Designing a minibinder against a YCII-related domain

The site on this YCII-related domain-containing protein from leotiomyceta mixes charged, aliphatic and aromatic side chains across helices, strands and loops. A binder must cover nonpolar surface there while finding partners for the polar groups it shields from water.

Target sequence: MSASILRSLARPSATPSLGLSTLHQAQRTMATGVVKKEWLAIMPDKPDVLEIRKKVKATHYEGIKPLIASGTLPAGGAIFEKHPVDGEPALFKGSVVVYSAKSIDEVRTIIENDVYATSGVWDLEKAQIIPYVPAVREPLSK

Starting minibinder, 67 residues: SREEERRYLRRQLRFLEYMLRLQERILRQERARLEKNGTPPSESDKDDEEFYRKLREEYEALKREYQ

A model of the two together, with the target as the first chain:
């Protein structure tokens, strides 16, 4: 029972008693949120939903504001049959969104709570949620 | 934290700016269509005008808070 054996037991003083990975996870989540992973979600529209989409658009935007502000939704937009042209109706095909979340189940929950899901705009049976690692991302141009 | 709050507000401000530009384009298209056809605004057209007004109010308030 030498001092070096007690030094090994005292090594827990250099190793936090709370479990190092759990403590680091909590501190990083509270400080930055960088422990989350990103997911590319592709939500096709159901057929003939344009009027529903228009009706609930404001509710959708209000619902995603806190996600954008918190960094839960770092990127997203609508997809179309062709690029919209001024003076012509927009031919929506669906939405593409990048979510930052701890799990795919959290992503599913966010999607399912979106008014585009609950109102029947998105065809969730055809939706895809794909692990995603961003390489390039810039703010929208002015 | 204080930095997190600033990032939160900045992200909101950027999103409101984007929504305002998009909504202005929509309203421009709709006003041109209504003028060309001589038709009264639909419920959807009225909703778009109200949405723009609320977005602008929210943007101005948030911009003042951020500064």
């Amino acid at each position: 029972m030498s001092a070096s054996i007690l030094r090994s037991l005292a090594r827990p003083s250099a190793t936090p008693s709370l479990g190092l990975s759990t403590l680091h996870q909590a501190q990083r989540t509270m400080a930055t949120g960088v422990v989350k992973k990103e997911w590319l979600a592709i939500m096709p529209d159901k057929p003939d939903v344009l009027e529903i989409r228009k009706k609930v658009k404001a509710t959708h935007y209000e619902g995603i504001k806190p996600l954008i502000a918190s960094g839960t939704l770092p990127a997203g937009g609508a997809i179309f049959e062709k690029h919209p042209v001024d003076g012509e109706p927009a031919l929506f095909k669906g939405s593409v969104v990048v979510y930052s979340a701890k799990s795919i189940d959290e992503v599913r929950t966010i999607i399912e709570n979106d008014v585009y899901a609950t109102s029947g705009v998105w065809d969730l049976e055809k939706a895809q949620i794909i692990p995603y690692v961003p390489a390039v991302r810039e703010p929208l141009s002015k | 934290s204080r930095e997190e709050e600033r990032r939160y507000l900045r992200r909101q401000l950027r999103f409101l700016e984007y929504m305002l530009r998009l909504q202005e384009r929509i309203l421009r298209q709709e006003r041109a269509r209504l003028e060309k056809n001589g038709t009264p605004p639909s419920e959807s057209d009225k909703d778009d005008e109200e949405f723009y007004r609320k977005l602008r109010e929210e943007y101005e308030a948030l911009k003042r808070e951020y500064q």

All structures and binding changes here come from a computer model's assessment of each interface, not from measurement. Each design adds substitutions to the template, the best sequence so far. The first template is the starting binder, which the model cannot place confidently on the target. Residues belong to the binder unless marked as the target's.

1. Q: What does E4Q, in helix 1, do? A: The prediction is essentially unchanged, and the template stays. With or without this negative charge, the binder has no reliable placement, so there are no contacts to interpret.

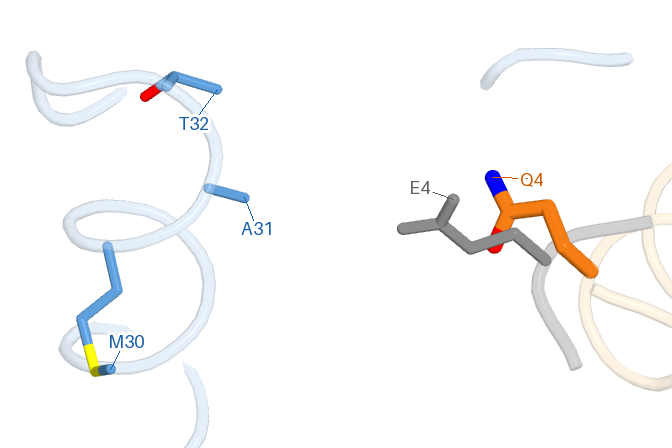
E4Q near target M30, A31 and T32, with the old side chain gray, the new one orange and target residues blue. Dashes in these pictures mark polar contacts in a single prediction; only those that persist from model to model count as bonds in the text.

2. Q: How does Q29V/E30Y, in helix 1, fare? A: It is favored by the calculation and becomes the template. The binder now takes a defined position, with V29 against target loop residues P84 and V85, and Y30 against target K54 and A90. Less polar side chains plausibly suit this surface, though neither substitution is tested alone.

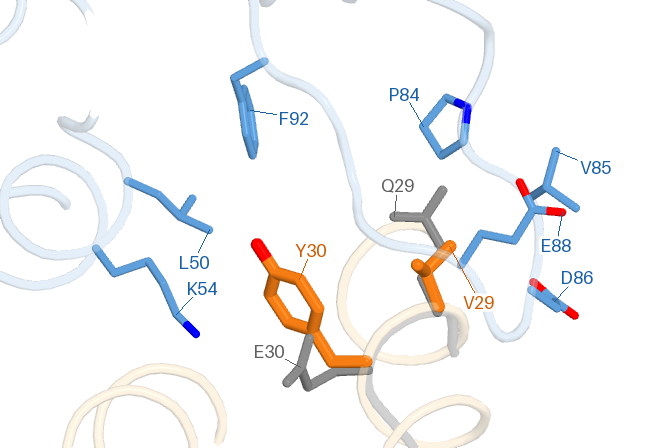
Q29V/E30Y near target K54, P84 and V85, with the old binder laid onto the new pose.

3. Q: What follows from R11E, in helix 1? A: It is predicted to weaken binding and is dropped. R11 lies against target I68, A69 and G71 and hydrogen-bonds to the backbone of target A69, whereas E11 makes no lasting contact. Glutamate is shorter and cannot donate that bond, which may explain the loss.

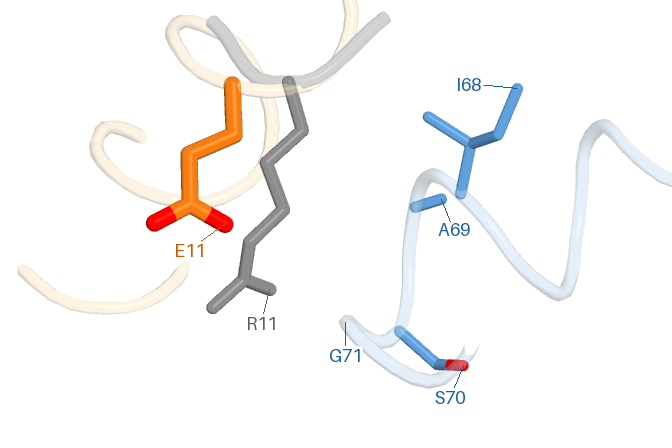
R11E beside target I68, A69, S70 and G71.

4. Q: What about D45N/L55K, in helix 2? A: It comes out far behind in the prediction, and the binder's placement becomes uncertain again. In the template, D45 forms a salt bridge with target K54, and L55 rests on target Y61. The design removes both a complementary charge and a hydrophobic partner, and either loss could matter.

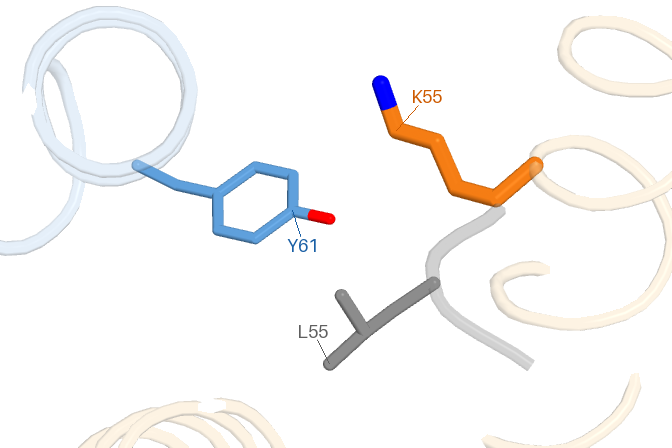
L55K beside target Y61, with the variant laid onto the template's pose.

5. Q: How does the model treat Y8Q/Q23E, in helix 1? A: The predicted effect is positive, and both substitutions carry forward. Position 8 touches target A69 before and after. At position 23, a hydrogen bond to target K57 becomes a salt bridge, and E23 also contacts and hydrogen-bonds to target Y61, which loses its contacts with L16 and E58. Charge pairing may contribute, but its effect is not separated from that of Y8Q.

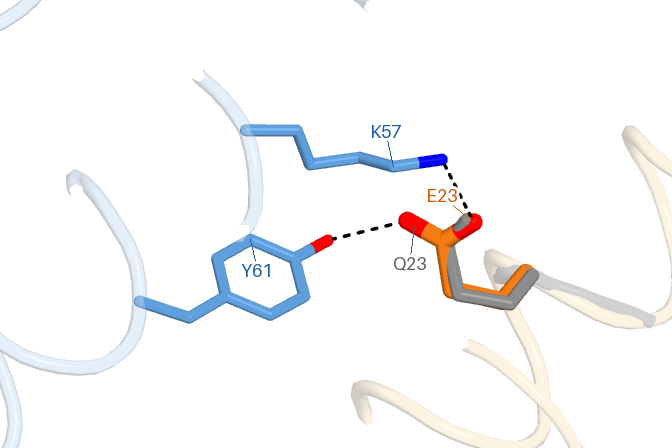
Q23E beside target K57 and Y61.

6. Q: What does R11M do? A: It is strongly disfavored by the calculation. M11 touches target L140 instead of target I68, A69 and G71, and the backbone hydrogen bond disappears. Although F80 of the target gains contact with L22, a long nonpolar side chain appears to be no replacement for arginine.

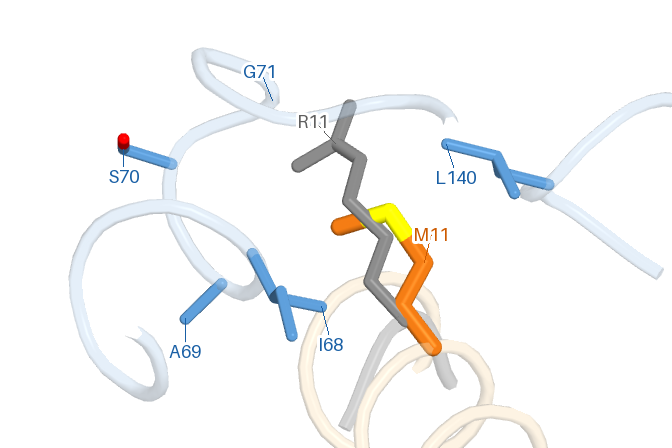
R11M with target I68, A69, S70, G71 and L140.

7. Q: How does E23S/S44Q, one substitution in each helix, fare? A: The design is less likely to bind, by the model. Short S23 loses the salt bridge to target K57 and the contacts with target Y61. S44 hydrogen-bonds to target E51 and K54, whereas Q44 only grazes that lysine. The binder also shifts, loosening the hold of Y18 and R21 on target P139 and L140.

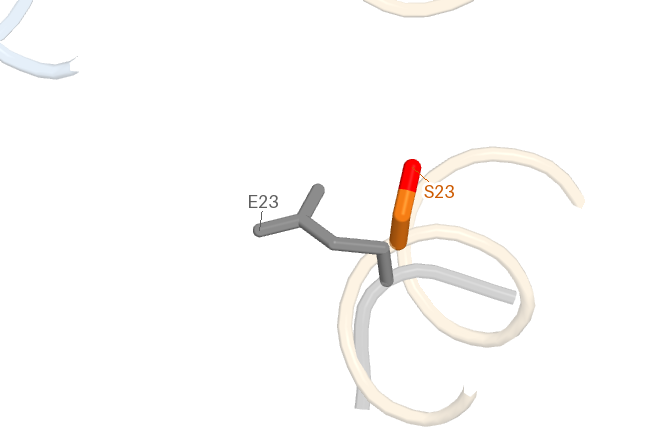
E23S, with the old binder laid onto the new pose and no target residue close enough to draw.

8. Q: What happens with R11N? A: It is predicted to weaken binding greatly. N11 still touches target I68 and A69 and hydrogen-bonds to their backbones, but no longer reaches target G71. Elsewhere, Y18 loses target P139 and I26 loses target P84. Backbone bonding alone therefore seems insufficient, and arginine's reach and charged tip may both matter.

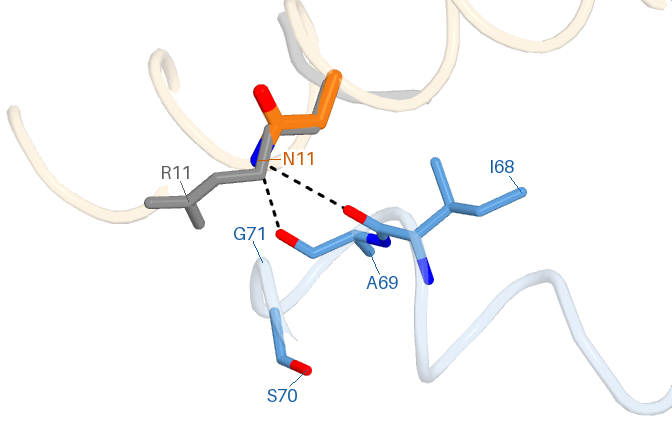
R11N beside target I68, A69, S70 and G71.

9. Q: What does L22F, in helix 1, change? A: It comes out ahead in the prediction and joins the template. L22 only brushes target Y61 and A78, while F22 settles against target A78, F80 and F92. The larger ring probably fills this aromatic patch more fully. R33 also gains contact with target E88, while I26 loses target F92.

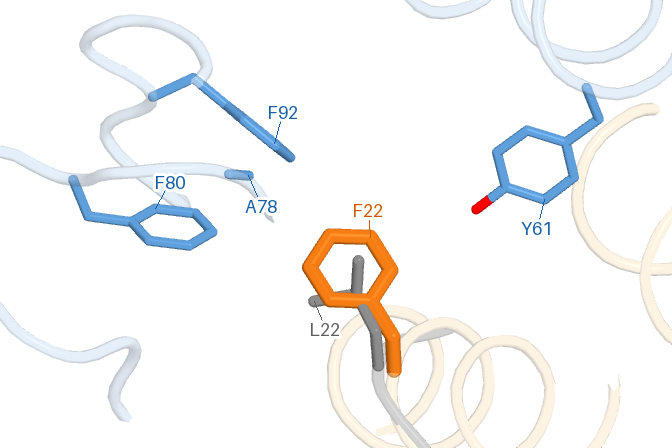
L22F with target Y61, A78, F80 and F92.

10. Q: What does S44Q do alone? A: The predicted effect is neutral, and S44 stays. Hydrogen bonds to target E51 and K54 give way to packing against that lysine, and D45 loses its salt bridge, while contacts form with target P84, G87 and A90. This tolerance points to E23S as the likelier cause in design 7, although the template has since changed.

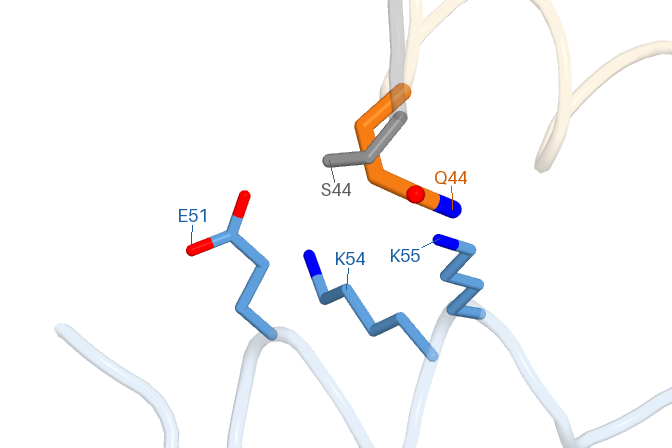
S44Q beside target E51, K54 and K55.

11. Q: How does F15V/F51I, replacing a ring in each helix, fare? A: The predicted effect is strongly negative. F15 spans target I64, K65 and I68, but V15 reaches only the last, and nearby R11 loses its backbone hydrogen bond and some packing. I51 retains the contacts of F51 with target K57, A58 and Y61. The lost contacts implicate position 15, without clearing position 51.

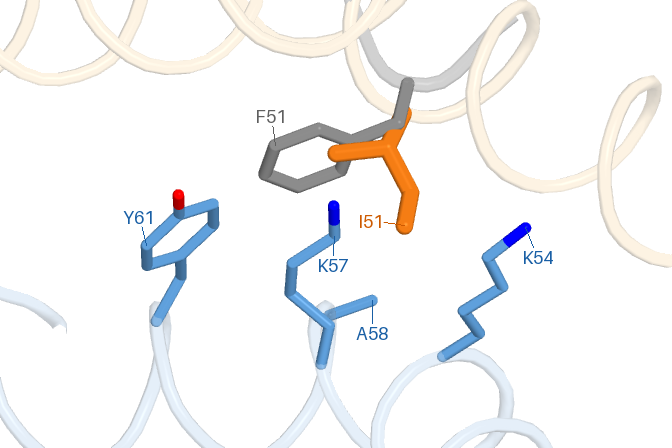
F51I with target K54, K57, A58 and Y61.

12. Q: What follows from F22R? A: The design is much less likely to bind, by the model. R22 leaves target A78, F80 and F92 and merely skims target Y61, while Y18 loses its hydrogen bonds to the backbone of target E138 and L140. Burying a charge in the nonpolar patch is presumably too costly.

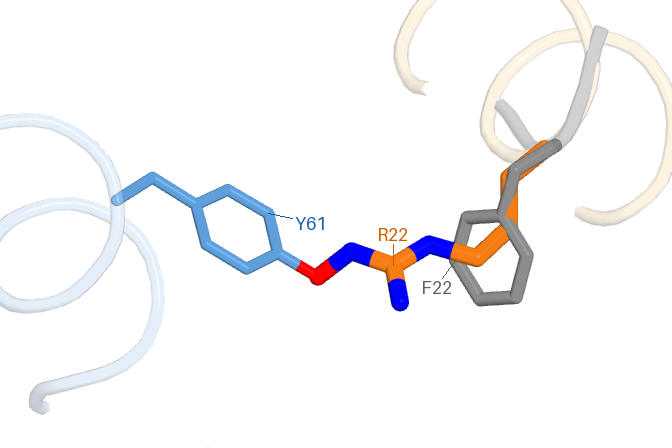
F22R near target Y61, with the old binder laid onto the new pose.

13. Q: What about E23V/S44Y? A: It is disfavored by the calculation. V23 gives up the salt bridge to target K57 and the hydrogen bond to target Y61. Y44 trades serine's hydrogen bonds for packing along target E51, K54 and K55, and D48 loses its salt bridge to target K54. As in design 7, lost charge pairing is a plausible cause.

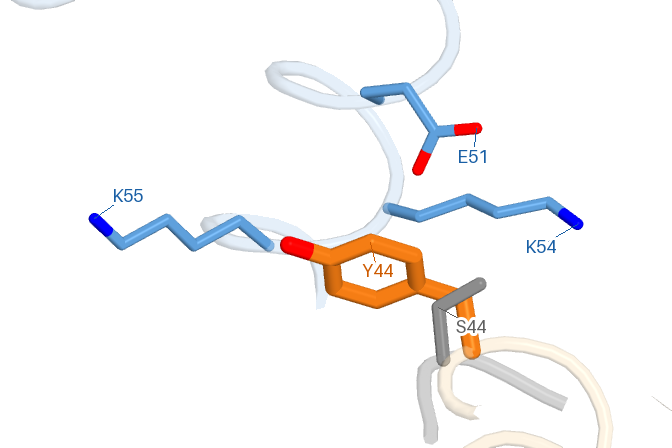
S44Y beside target E51, K54 and K55.

14. Q: How does the model treat Y30V/F51Y? A: It comes out about level in the prediction and is not adopted. V30 loses tyrosine's contact with target K54, while neighboring V29 gains a backbone hydrogen bond with target G87. Y51 covers target K57, A58 and Y61 just as F51 does. The ring at position 30 seems dispensable here, unless the changes offset each other.

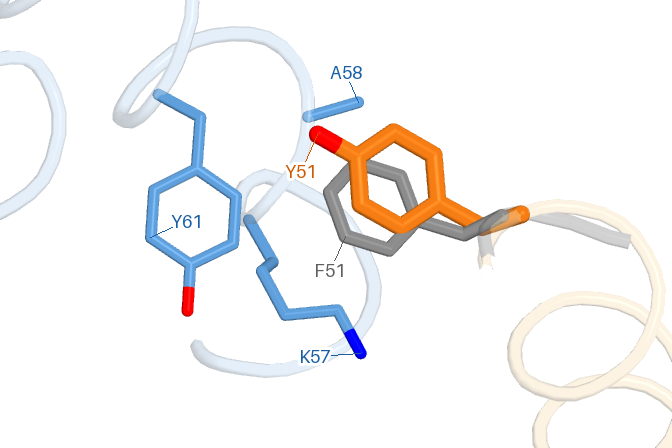
F51Y beside target K57, A58 and Y61.

15. Q: What does Q12L/I26M, in helix 1, do? A: It is predicted to strengthen binding and becomes the template. L12 keeps target A69 and adds target K65, while M26 keeps target F80 and P84 and adds target F92. V29 gains a backbone hydrogen bond with target G87, though E23 and S44 lose hydrogen bonds to target Y61 and K54, respectively. Broader nonpolar packing at either or both positions may explain the gain.

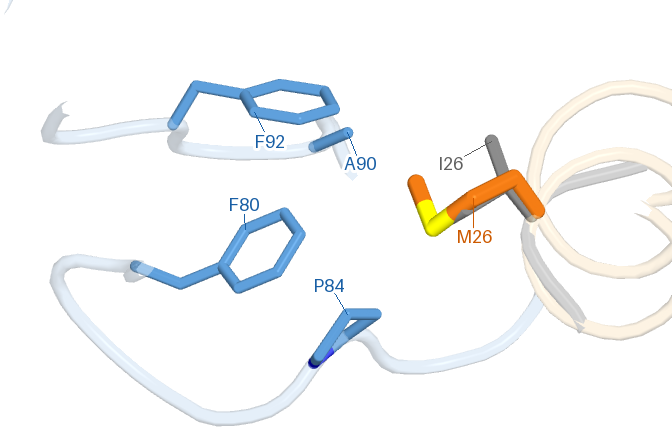
I26M with target F80, P84, A90 and F92.

16. Q: What happens with R14M/F51E? A: The calculation disfavors it heavily and no longer finds a trustworthy placement. In the template, R14 of helix 1 scarcely meets target P139, whereas F51 covers target K57, A58 and Y61. Exchanging that ring for a carboxylate is the likelier problem, though it is not tested alone.

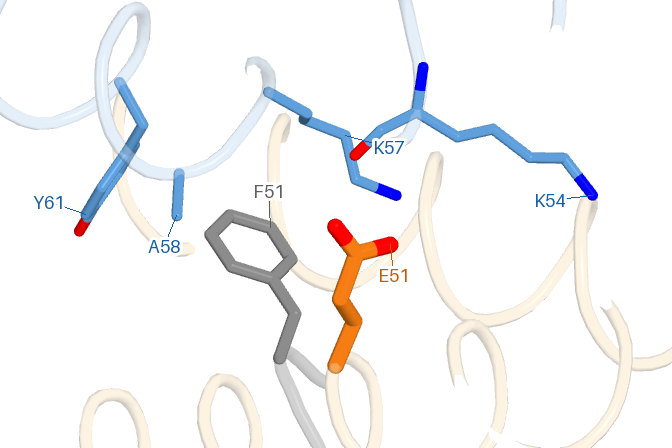
F51E near target K54, K57, A58 and Y61, with the variant laid onto the template's pose.

17. Q: How does R33K/K36Y, late in helix 1, fare? A: It falls far behind in the prediction. R33 rests against target G87 and P89, and K36 lightly touches that glycine, but neither replacement holds a contact. V29 also loses target P84 and V85. Position 33 keeps its charge, so a poorer fit to the loop is a reasonable inference.

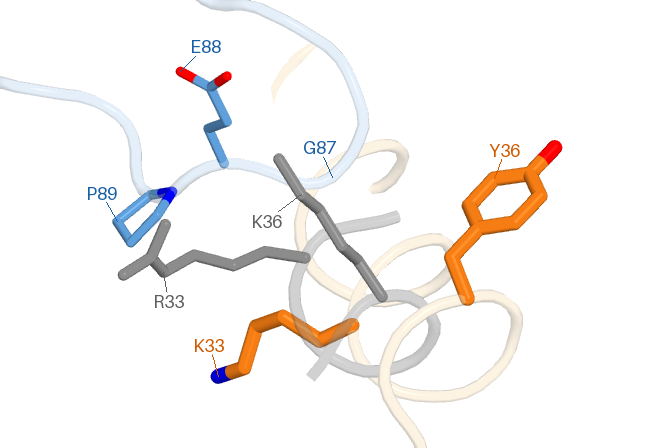
R33K/K36Y beside target G87, E88 and P89.

18. Q: What follows from R11K/L12Y? A: The predicted effect is negative. K11 preserves the hydrogen bond to the backbone of target A69 but loses arginine's packing. Y12 contacts and hydrogen-bonds to target K65 but leaves target A69, and F15 and L16 lose target Y61. Positive charge alone may not suffice at position 11, although L12Y could share the blame.

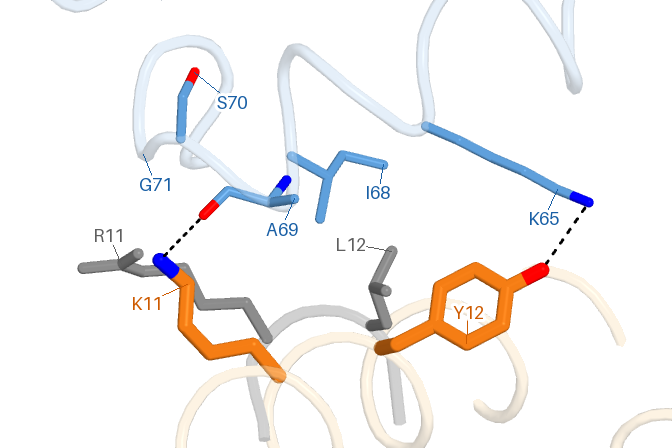
R11K/L12Y with target K65, I68, A69, S70 and G71.

19. Q: What does M19I/E23D, in helix 1, do? A: It is predicted to weaken binding sharply. I19 touches target Y61 as M19 does. D23 hydrogen-bonds to that tyrosine but loses the salt bridge to target K57. The binder shifts, and F22 leaves target A78 and F80. The shorter acid, the branched isoleucine or both may disturb the fit.

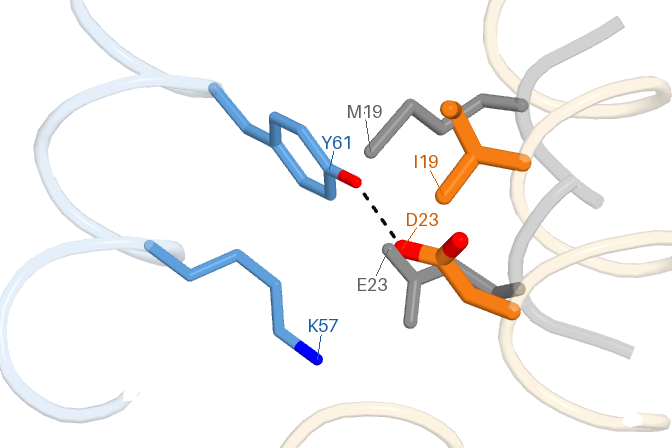
M19I/E23D beside target K57 and Y61.

The best is design 15, carrying Y8Q/Q12L/L22F/Q23E/I26M/Q29V/E30Y. It comes out far ahead of the start in the prediction, with a confidently modelled interface.

Final sequence: SREEERRQLRRLLRFLEYMLRFEERMLRVYRARLEKNGTPPSESDKDDEEFYRKLREEYEALKREYQ

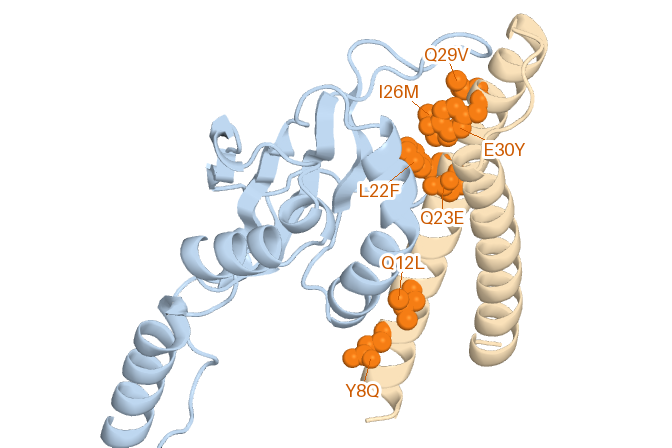
The final complex, with the target pale blue, the binder pale orange and side chains that differ from the start as orange spheres.

The predictions favor a helix with a largely nonpolar face: aromatic F22 and flexible M26 on target F80 and F92, bulky F15 near target I64 and I68, and L12 beside target K65. At one end they prefer arginine at position 11 to every replacement tried. At the other, compact V29 and long R33 follow the target loop from P84 to P89. Helix 2 supplies a ring at position 51, against target Y61.

Around this core, the predictions favor acids facing target K54 and K57, namely E23, D45 and D48. Y18 hydrogen-bonds to the target backbone, and R25 and R28 pair with target D86, but these positions are untested. Positions 30 and 44 tolerate some change. The clearest things to avoid are replacing R11 and putting arginine at position 22. Paired substitutions also caution against shrinking F15, shortening or neutralizing E23, neutralizing D45, replacing R33, and charging position 51 or 55.